The target is a PEP-CTERM protein-sorting domain-containing protein from Planctomycetia, and the sequence used here may represent a single domain of it.

Target sequence: MKIATDFVCLAATLWAAAASAQLPPLPPMTNGDANLANNGMKHALVAYAGDALSVHLDAPPASPVTMTSGVGKSYDALFDVLEGKHFNSQHGWLPDGVLVPPAGAEVWIKRTGATTPAGAELHVYEGGMGNAMASWTMNEIYAADGAIWLWDRFMQHDLYVADLPGAYSVSFEVYLGDATTGDPLAGITPATTTFSFVVPAPEPAAAGLLLCGLLPVAAWRRGPDCLERRTTCRKS

The binder is a nanobody with this starting sequence: QVQLQESGGGLVQAGGSLRLSCAASGNILSNDAMGWYRQAPGKEREFVAGIYRGYTKYADSVKGRFTISRDNAKNTVYLQMNSLKPEDTAVYYCAALRDTTFQAYWGQGTQVTVSS

Computed backbone of the complex, before any changes:
């Protein structure tokens, strides 16, 4: 019976636990075109008046928004669905002024359709206002047409994830429904809107031909590769 | 760049009240999101309250007892904590999220201790 060896292993494991208390680093949640002028939140502003909901998208940044590349990147375990994918969270839901449902009702959001390039996938994960403001659950939502989501009428930014270059959109209906079941209230007109994204085609590899020792006549700007990979074993 | 400094923590008896302040230095805009998180010993940091353009959100565990507010002229966010319980004992952190960049900023924290 070798009891002495077990003490050393237990001491090492106690030191590792103290480093995991911090919130995970949030992946880049900005526009993927690397233009700071196109960063920022883009809200679907939801109002309720006169037995009708209405929605309008705020103007800056322009639609569609550009997805950020996760290709060749590593993220915390909570965000590992982004690895090898393209993503954006700039589209969000925000009340336009005071939005108060009738008693027993809440605001629900239903996916009514999605458009993707041929053979491409689009997935949506329940987010928040980033790490500063709310939990970031990363449960998949809006997985099929007709899927509904209960909105608490606070700013909400979900994470849209795509796999291939091209144009993407998701269409929604915003409606008042029973607070428990999500069944639509009669006599209240719903609102619709569409969130749009683009995944750019990969940059041409023409700059890579300079590795043979000659510069081309038309020089391509190649940024540094991601030099820092974050490797975390933390789970949410 | 942006720096956040919490104040107003301390020791209070259960059922008591405290008001936390978060003074921001630098160019925090009135459209930036701000909020409070807390971390109890041995637990992960958790959301407490947030404010964006006058809209507020609360964790279920504090709803009805805590109130977040913002004074844009003083560049300060407050957390009024009423009906305090021993389970509210934690280090409280102020946070800001820049509207245009999603860049997050954190304060250094202030200790709140609620004795039974």
């Amino acid at each position: 019976m070798k009891i002495a060896t077990d003490f050393v292993c237990l001491a090492a494991t106690l030191w590792a636990a103290a480093a995991s208390a911090q919130l995970p680093p949030l992946p880049p949640m900005t526009n993927g075109d690397a233009n700071l002028a196109n960063n920022g939140m883009k809200h679907a502003l939801v109002a309720y008046a006169g037995d009708a909901l209405s929605v309008h998208l705020d103007a800056p940044p322009a639609s569609p928004v550009t997805m950020t590349s996760g290709v060749g990147k590593s993220y915390d375990a909570l965000f590992d669905v982004l690895e090898g994918k393209h993503f954006n969270s700039q589209h969000g839901w925000l009340p336009d002024g005071v939005l108060v449902p009738p008693a027993g009702a809440e605001v629900w959001i239903k996916r009514t359709g999605a458009t993707t390039p041929a053979g491409a996938e689009l997935h949506v994960y329940e987010g928040g206002m980033g790490n500063a403001m709310a939990s970031w659950t990363m449960n998949e939502i809006y997985a099929a047409d007709g899927a509904i989501w209960l909105w608490d009428r606070f700013m909400q930014h979900d994470l849209y994830v795509a796999d291939l270059p091209g144009a993407y959109s998701v269409s929604f209906e915003v409606y008042l429904g029973d607070a428990t079941t999500g069944d639509p209230l009669a006599g209240i007109t719903p609102a619709t809107t569409t969130f749009s994204f683009v995944v750019p085609a990969p940059e041409p590899a023409a700059a890579g031909l300079l590795l043979c020792g000659l510069l081309p006549v038309a020089a391509w700007r190649r940024g540094p590769d991601c030099l820092e990979r974050r490797t975390t074993c933390r789970k949410s | 760049q942006v720096q956040l400094q919490e104040s107003g923590g301390g020791l209070v008896q259960a059922g008591g009240s405290l008001r936390l302040s978060c003074a921001a230095s630098g160019n925090i805009l009135s459209n930036d999101a701000m909020g409070w998180y807390r971390q109890a010993p041995g637990k992960e940091r958790e959301f407490v309250a947030g404010i964006y353009r006058g809209y507020t959100k609360y964790a279920d565990s504090v709803k009805g007892r805590f109130t977040i507010s913002r004074d844009n002229a003083k560049n300060t966010v407050y957390l009024q904590m009423n009906s305090l319980k021993p389970e509210d004992t934690a280090v409280y952190y102020c946070a800001a999220l820049r509207d245009t960049t999603f860049q997050a900023y954190w304060g250094q924290g202030t200790q709140v201790t609620v004795s039974s």

The site consists mostly of loops, including those bearing target Gly40, Met41, Met129, Asp152, Phe154 and Met155. Strands contribute His43, Leu94 and Pro95, and a helix adds Met133 and Ala134. The nanobody meets this surface with its three variable loops (CDR1, CDR2 and CDR3) and part of its framework. Both chains are numbered sequentially, with no antibody numbering scheme. Every structure and outcome described here comes from computational prediction, not from measurement at the bench.

Trial 1 makes the mutation Tyr55→Leu in the binder's CDR2. The tyrosine lies against target Leu94, Pro95, Gly97 and Phe154 and hydrogen-bonds to the backbone of Pro95 and Gly97. The change is predicted to be advantageous and is kept. Leucine retains only the Pro95 and Phe154 contacts, and the nanobody settles differently: its Leu97 gains target Gly130 and Asn131, while its Tyr37 lets go of Met133 and Ala134. A smaller side chain may permit a better overall fit.

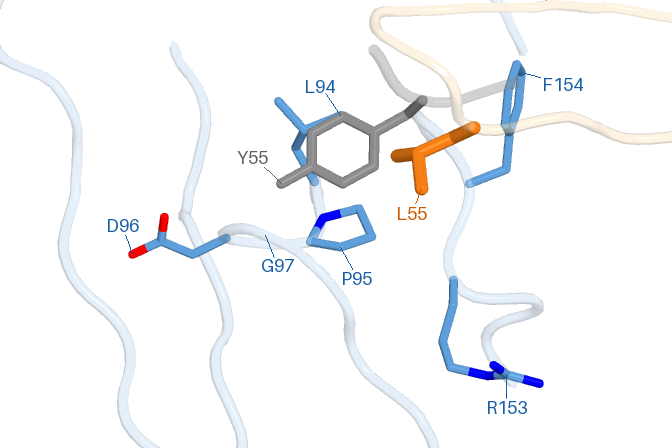
Tyr55→Leu beside target Leu94, Pro95, Gly97 and Phe154, with the old side chain in gray, the new one in orange and target residues in blue. Throughout, dashed lines are the polar contacts of just the one model drawn; only those that persist from model to model count as bonds in the text.

Trial 2 combines Leu55→Asn + Ala104→Ser. The leucine touches target Pro95 and Phe154, and the CDR3 alanine touches Asn131. Predicted affinity rises, and both mutations are carried forward. The new residues keep the same partners, so the contacts do not explain the gain. Polar groups may suit these spots, but this trial cannot divide the credit.

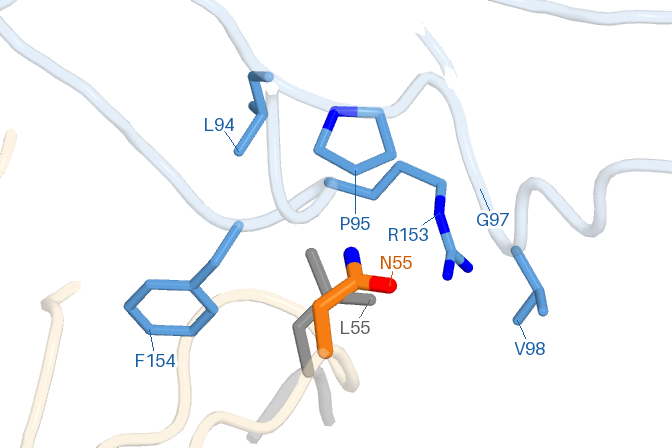
Leu55→Asn with target Pro95, Gly97 and Phe154.

Trial 3 tests Lys57→Arg in CDR2, where lysine rests against target Asp152 and Phe154 and forms a salt bridge with the aspartate. The swap is predicted to diminish binding. Arginine keeps the salt bridge and reaches Met129, but otherwise sits less closely against Asp152, and binder Trp106 loses Ala132. Its broad guanidinium group may fit less neatly than lysine's compact tip.

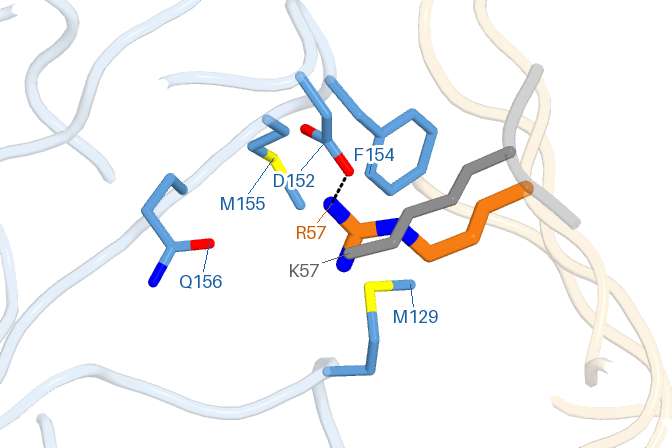
Lys57→Arg with target Met129, Asp152 and Phe154.

Trial 4 introduces Asp99→Leu in CDR3. The aspartate's backbone hydrogen-bonds to the backbone of target Met41. This mutation is predicted to be severely damaging. The nanobody can no longer be placed reliably, so there are no new contacts to read. Leucine offers the same backbone groups, which suggests that the side chain's charge or polarity matters too.

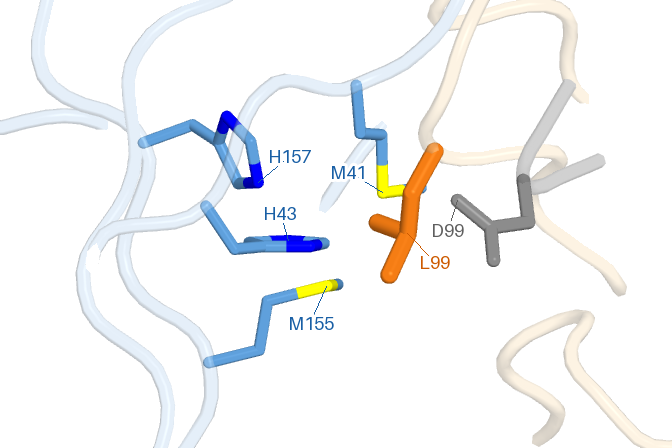
Asp99→Leu, overlaid on the earlier design's pose, near target Met41, His43 and His157.

In trial 5 the mutation is Gly50→Asp, at a CDR2 position that only grazes target Phe154. Predicted affinity falls steeply. The aspartate presses against Met129 and Phe154, and binder Lys57 loses its snug contact with Asp152. A side chain here probably crowds the interface, and burying a charge between nonpolar residues would add to the cost.

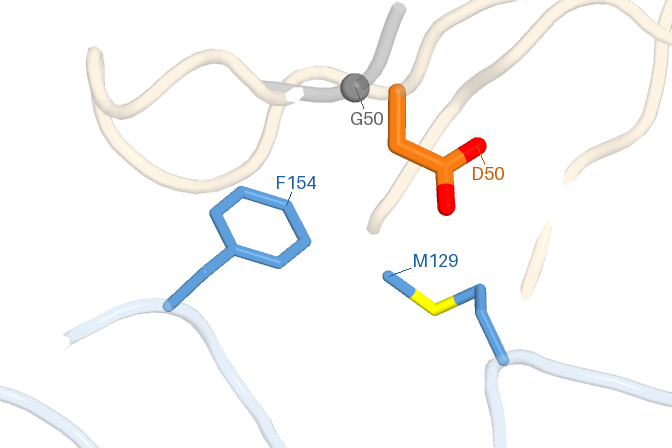
Gly50→Asp with target Met129 and Phe154.

Trial 6 makes Leu97→Met in CDR3, where the leucine contacts target Met41 and Gly130. The substitution is predicted to be damaging. Methionine touches the same residues, leaving no clear explanation, although its more flexible chain may cost more to hold in place.

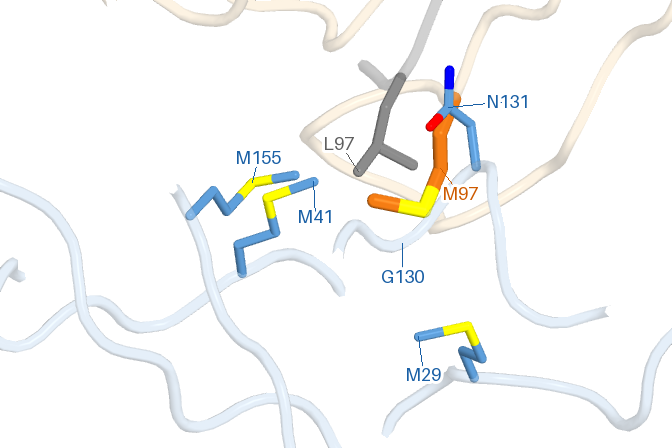
Leu97→Met with target Met41, Gly130 and Asn131.

Trial 7 tries Thr100→Asn. This CDR3 threonine forms a main-chain hydrogen bond with the backbone of target Gly40. Predicted affinity falls. Asparagine loses that bond and merely brushes Asn39 and Gly40. Threonine branches close to the backbone and may help hold the loop in a shape that allows the pairing.

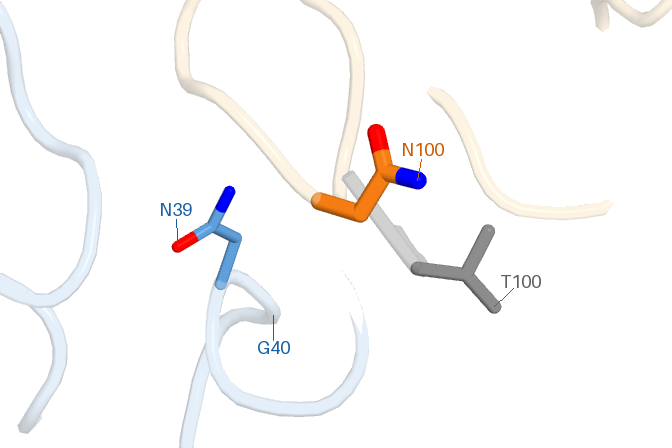
Thr100→Asn with target Asn39 and Gly40.

Trial 8 pairs Arg98→His + Asp99→Ile in CDR3. The arginine has only glancing contact with target Met41, while the aspartate makes the backbone bond to it. Together they are predicted to diminish binding greatly, and no dependable binding arrangement emerges. Neither mutation is isolated, though the result resembles that of the earlier hydrophobic substitution at position 99.

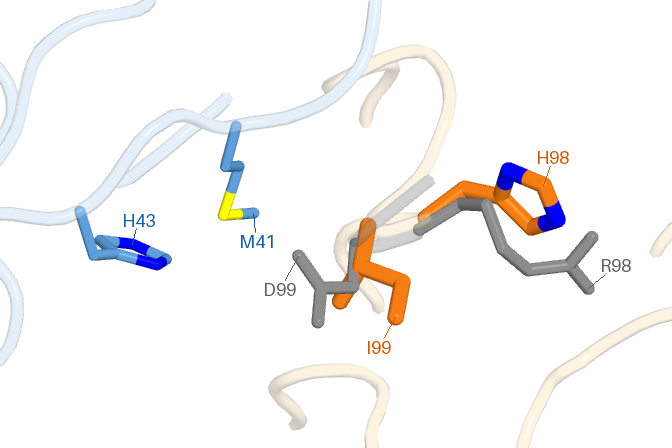
Arg98→His + Asp99→Ile, overlaid on the earlier design's pose, near target Met41 and His43.

Trial 9 makes Asp99→Glu, again at the residue whose backbone pairs with target Met41. The mutation is predicted to boost binding and joins the best design so far. Glutamate preserves the backbone bond and also lies against Met41, probably thanks to its extra methylene group. That apparently outweighs its approach to the like-charged target Asp58 and the loss of binder Leu97's contacts with Met41 and Gly130.

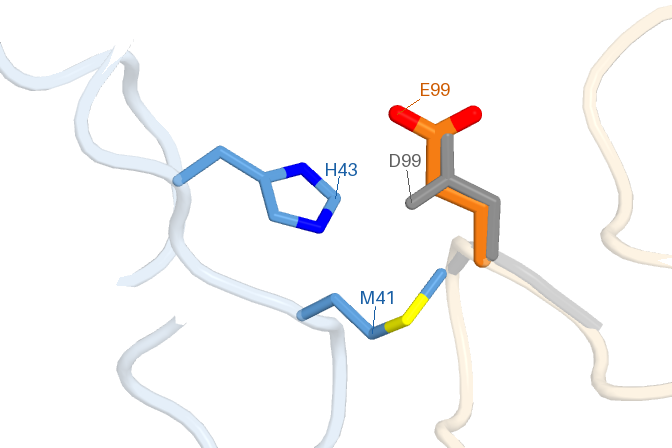
Asp99→Glu with target Met41 and His43.

Trial 10 tests Phe102→Asn in CDR3, where the ring nestles among target Thr30, Met41, Ser89, Gln90 and His157. The change is predicted to be tolerated, with no real gain or loss, and phenylalanine stays. Asparagine instead hydrogen-bonds to the backbone of Met29 and Asn39, and binder Leu97 regains Met41. These interactions seem to compensate for the missing ring.

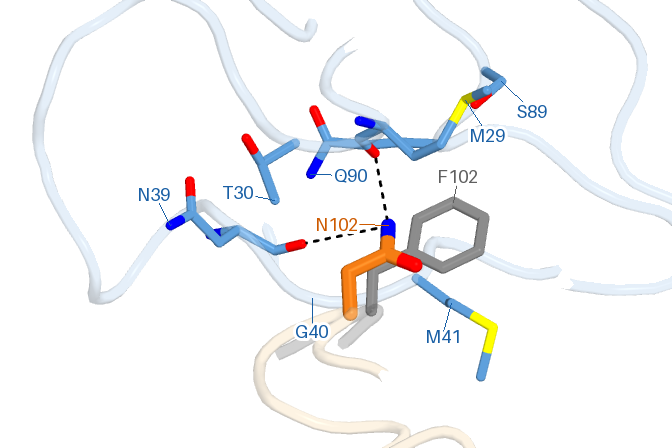
Phe102→Asn with target Met29, Thr30, Asn39, Met41 and Gln90.

Trial 11 introduces Gly50→Phe at the glycine that skims target Phe154. It is predicted to be highly damaging. The ring contacts Met129, Phe154 and Met155, but the nanobody moves, and although its Leu97 picks up Met41, its Lys57 again loses close contact with Asp152. Since both an acidic and an aromatic residue fare badly here, lack of room is the likeliest cause.

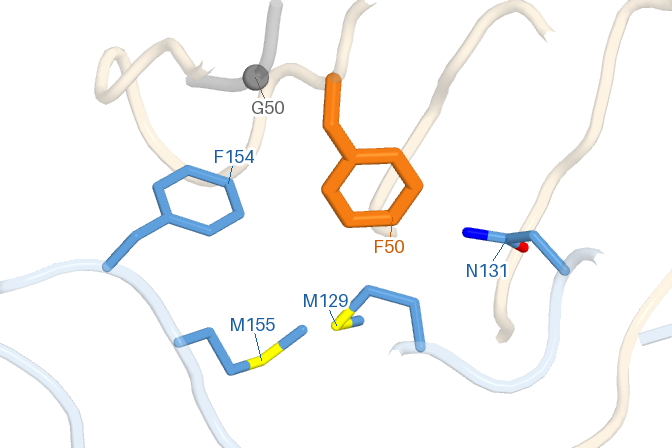
Gly50→Phe with target Met129, Phe154 and Met155.

Trial 12 makes Ala33→Pro in CDR1, where alanine is now only just within reach of target Met155. Predicted affinity rises, and the proline is kept. Its ring fits against both Met41 and Met155, while binder Phe102 gives up Ser89. Proline probably fills a small nonpolar gap between the methionines and may also stiffen the loop.

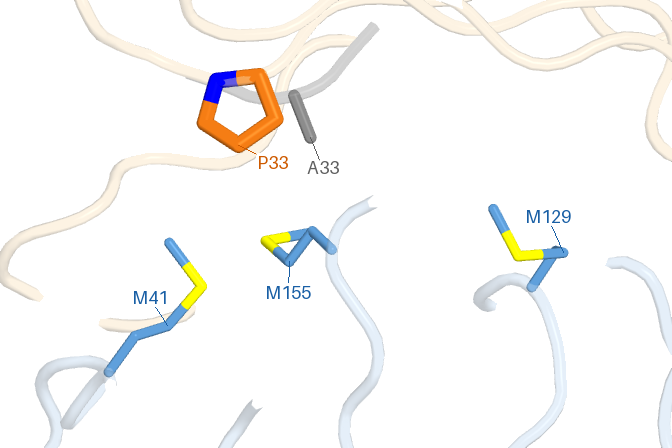
Ala33→Pro with target Met41, Met129 and Met155.

Trial 13 combines Tyr52→Met + Phe102→Ser. The CDR2 tyrosine contacts target His43, Leu94, Phe154 and Met155, and the phenylalanine contacts Thr30, Met41, Gln90 and His157. The pair is predicted to diminish binding sharply. Methionine misses His43, serine touches only Met29, and the nanobody repositions. Some contacts appear elsewhere, but binder Pro33 leaves Met41 and Thr100 loses its bond to Gly40. Removing both rings may take away too much support, though neither mutation can be blamed alone.

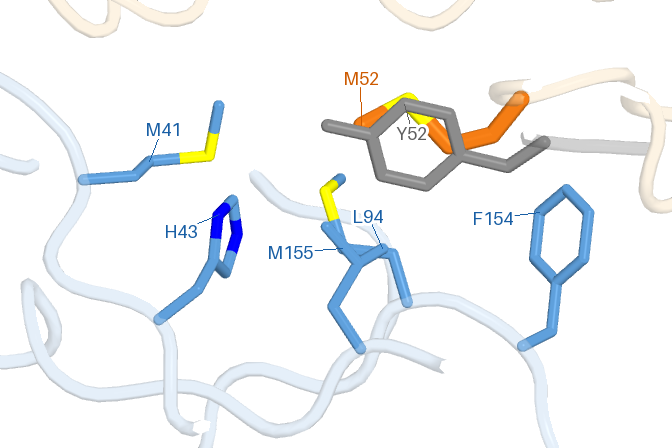
Tyr52→Met with target His43, Leu94, Phe154 and Met155.

Trial 14 tries Asn55→Leu. In the best design so far, this asparagine touches target Pro95 and hydrogen-bonds to the backbone of Gly97. Predicted affinity falls. Leucine contacts Pro95 and Phe154, but its side chain cannot form a hydrogen bond. With Ser104 unchanged, this comparison supports a benefit from asparagine itself, plausibly because it is both compact and polar.

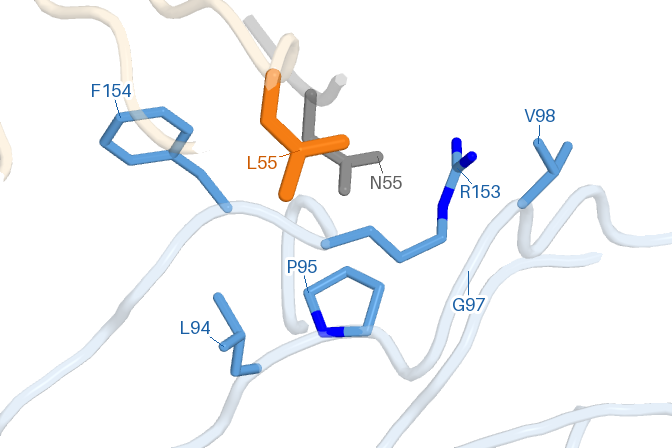
Asn55→Leu with target Pro95, Gly97 and Phe154.

Trial 15 tests Glu99→Ser. The glutamate leans on target Met41, pairs with its backbone and sits near Asp58. The mutation is predicted to be very damaging. Serine keeps the backbone bond but loses the other contact with Met41, and the binder changes position. Neither polarity nor that bond seems sufficient. Taken together, the variants suggest a preference for an acidic side chain, although no salt bridge appears to explain it.

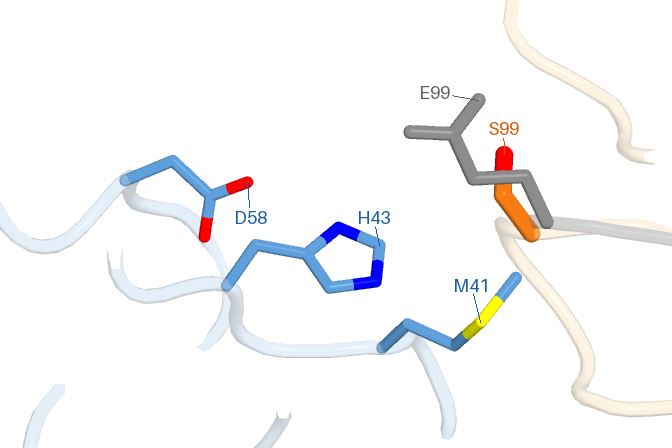
Glu99→Ser with target Met41, His43 and Asp58.

Trial 16 pairs Gly54→His + Lys57→His in CDR2. The glycine lightly brushes target Val98, while the lysine contacts Phe154 and makes the salt bridge to Asp152. Predicted affinity falls a long way. His54 finds no stable partner, and His57 stays against Asp152 and Phe154 without the salt bridge. The nanobody resettles, and its Asn55 loses the bond to Gly97. Histidine's mostly neutral ring is probably a poor substitute for lysine, but replacing the flexible glycine could also strain the loop.

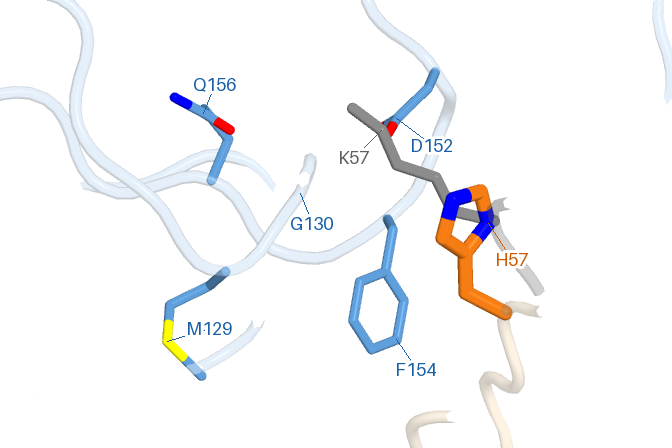
Lys57→His with target Met129, Asp152 and Phe154.

The best design overall is the one from trial 12, carrying Ala33→Pro + Tyr55→Asn + Asp99→Glu + Ala104→Ser. It is predicted to bind far better than the starting nanobody, and its interface is modelled with confidence.

Final sequence: QVQLQESGGGLVQAGGSLRLSCAASGNILSNDPMGWYRQAPGKEREFVAGIYRGNTKYADSVKGRFTISRDNAKNTVYLQMNSLKPEDTAVYYCAALRETTFQSYWGQGTQVTVSS

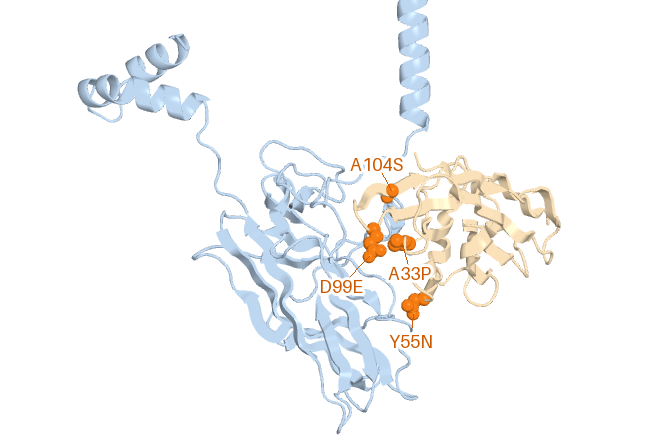
The whole final complex, with the target in pale blue, the binder in pale orange and side chains that differ from the start as orange spheres.

The predictions favor a binder whose CDR3 pairs backbone to backbone with target Gly40 and Met41. That means an acidic residue at binder position 99, preferably glutamate, with threonine at 100 and leucine at 97. Position 102 accepts either phenylalanine's ring or asparagine's hydrogen bonds, and in CDR1 proline at 33 suits the space between target Met41 and Met155.

In CDR2, they favor glycine at 50, a compact polar asparagine at 55 beside target Pro95 and Gly97, and lysine at 57 opposite Asp152. Binder Tyr52 covers target His43, Leu94, Phe154 and Met155, and framework Tyr37, Phe47 and Trp106 add aromatic contacts, though none of these was tested alone, and neither was Ser104.

The changes predicted to cost most are added bulk at 50, leucine or serine at 99, removing the rings at 52 and 102 together, and placing histidines at both 54 and 57. Even the conservative swaps to arginine at 57, methionine at 97 and asparagine at 100 are predicted to weaken binding.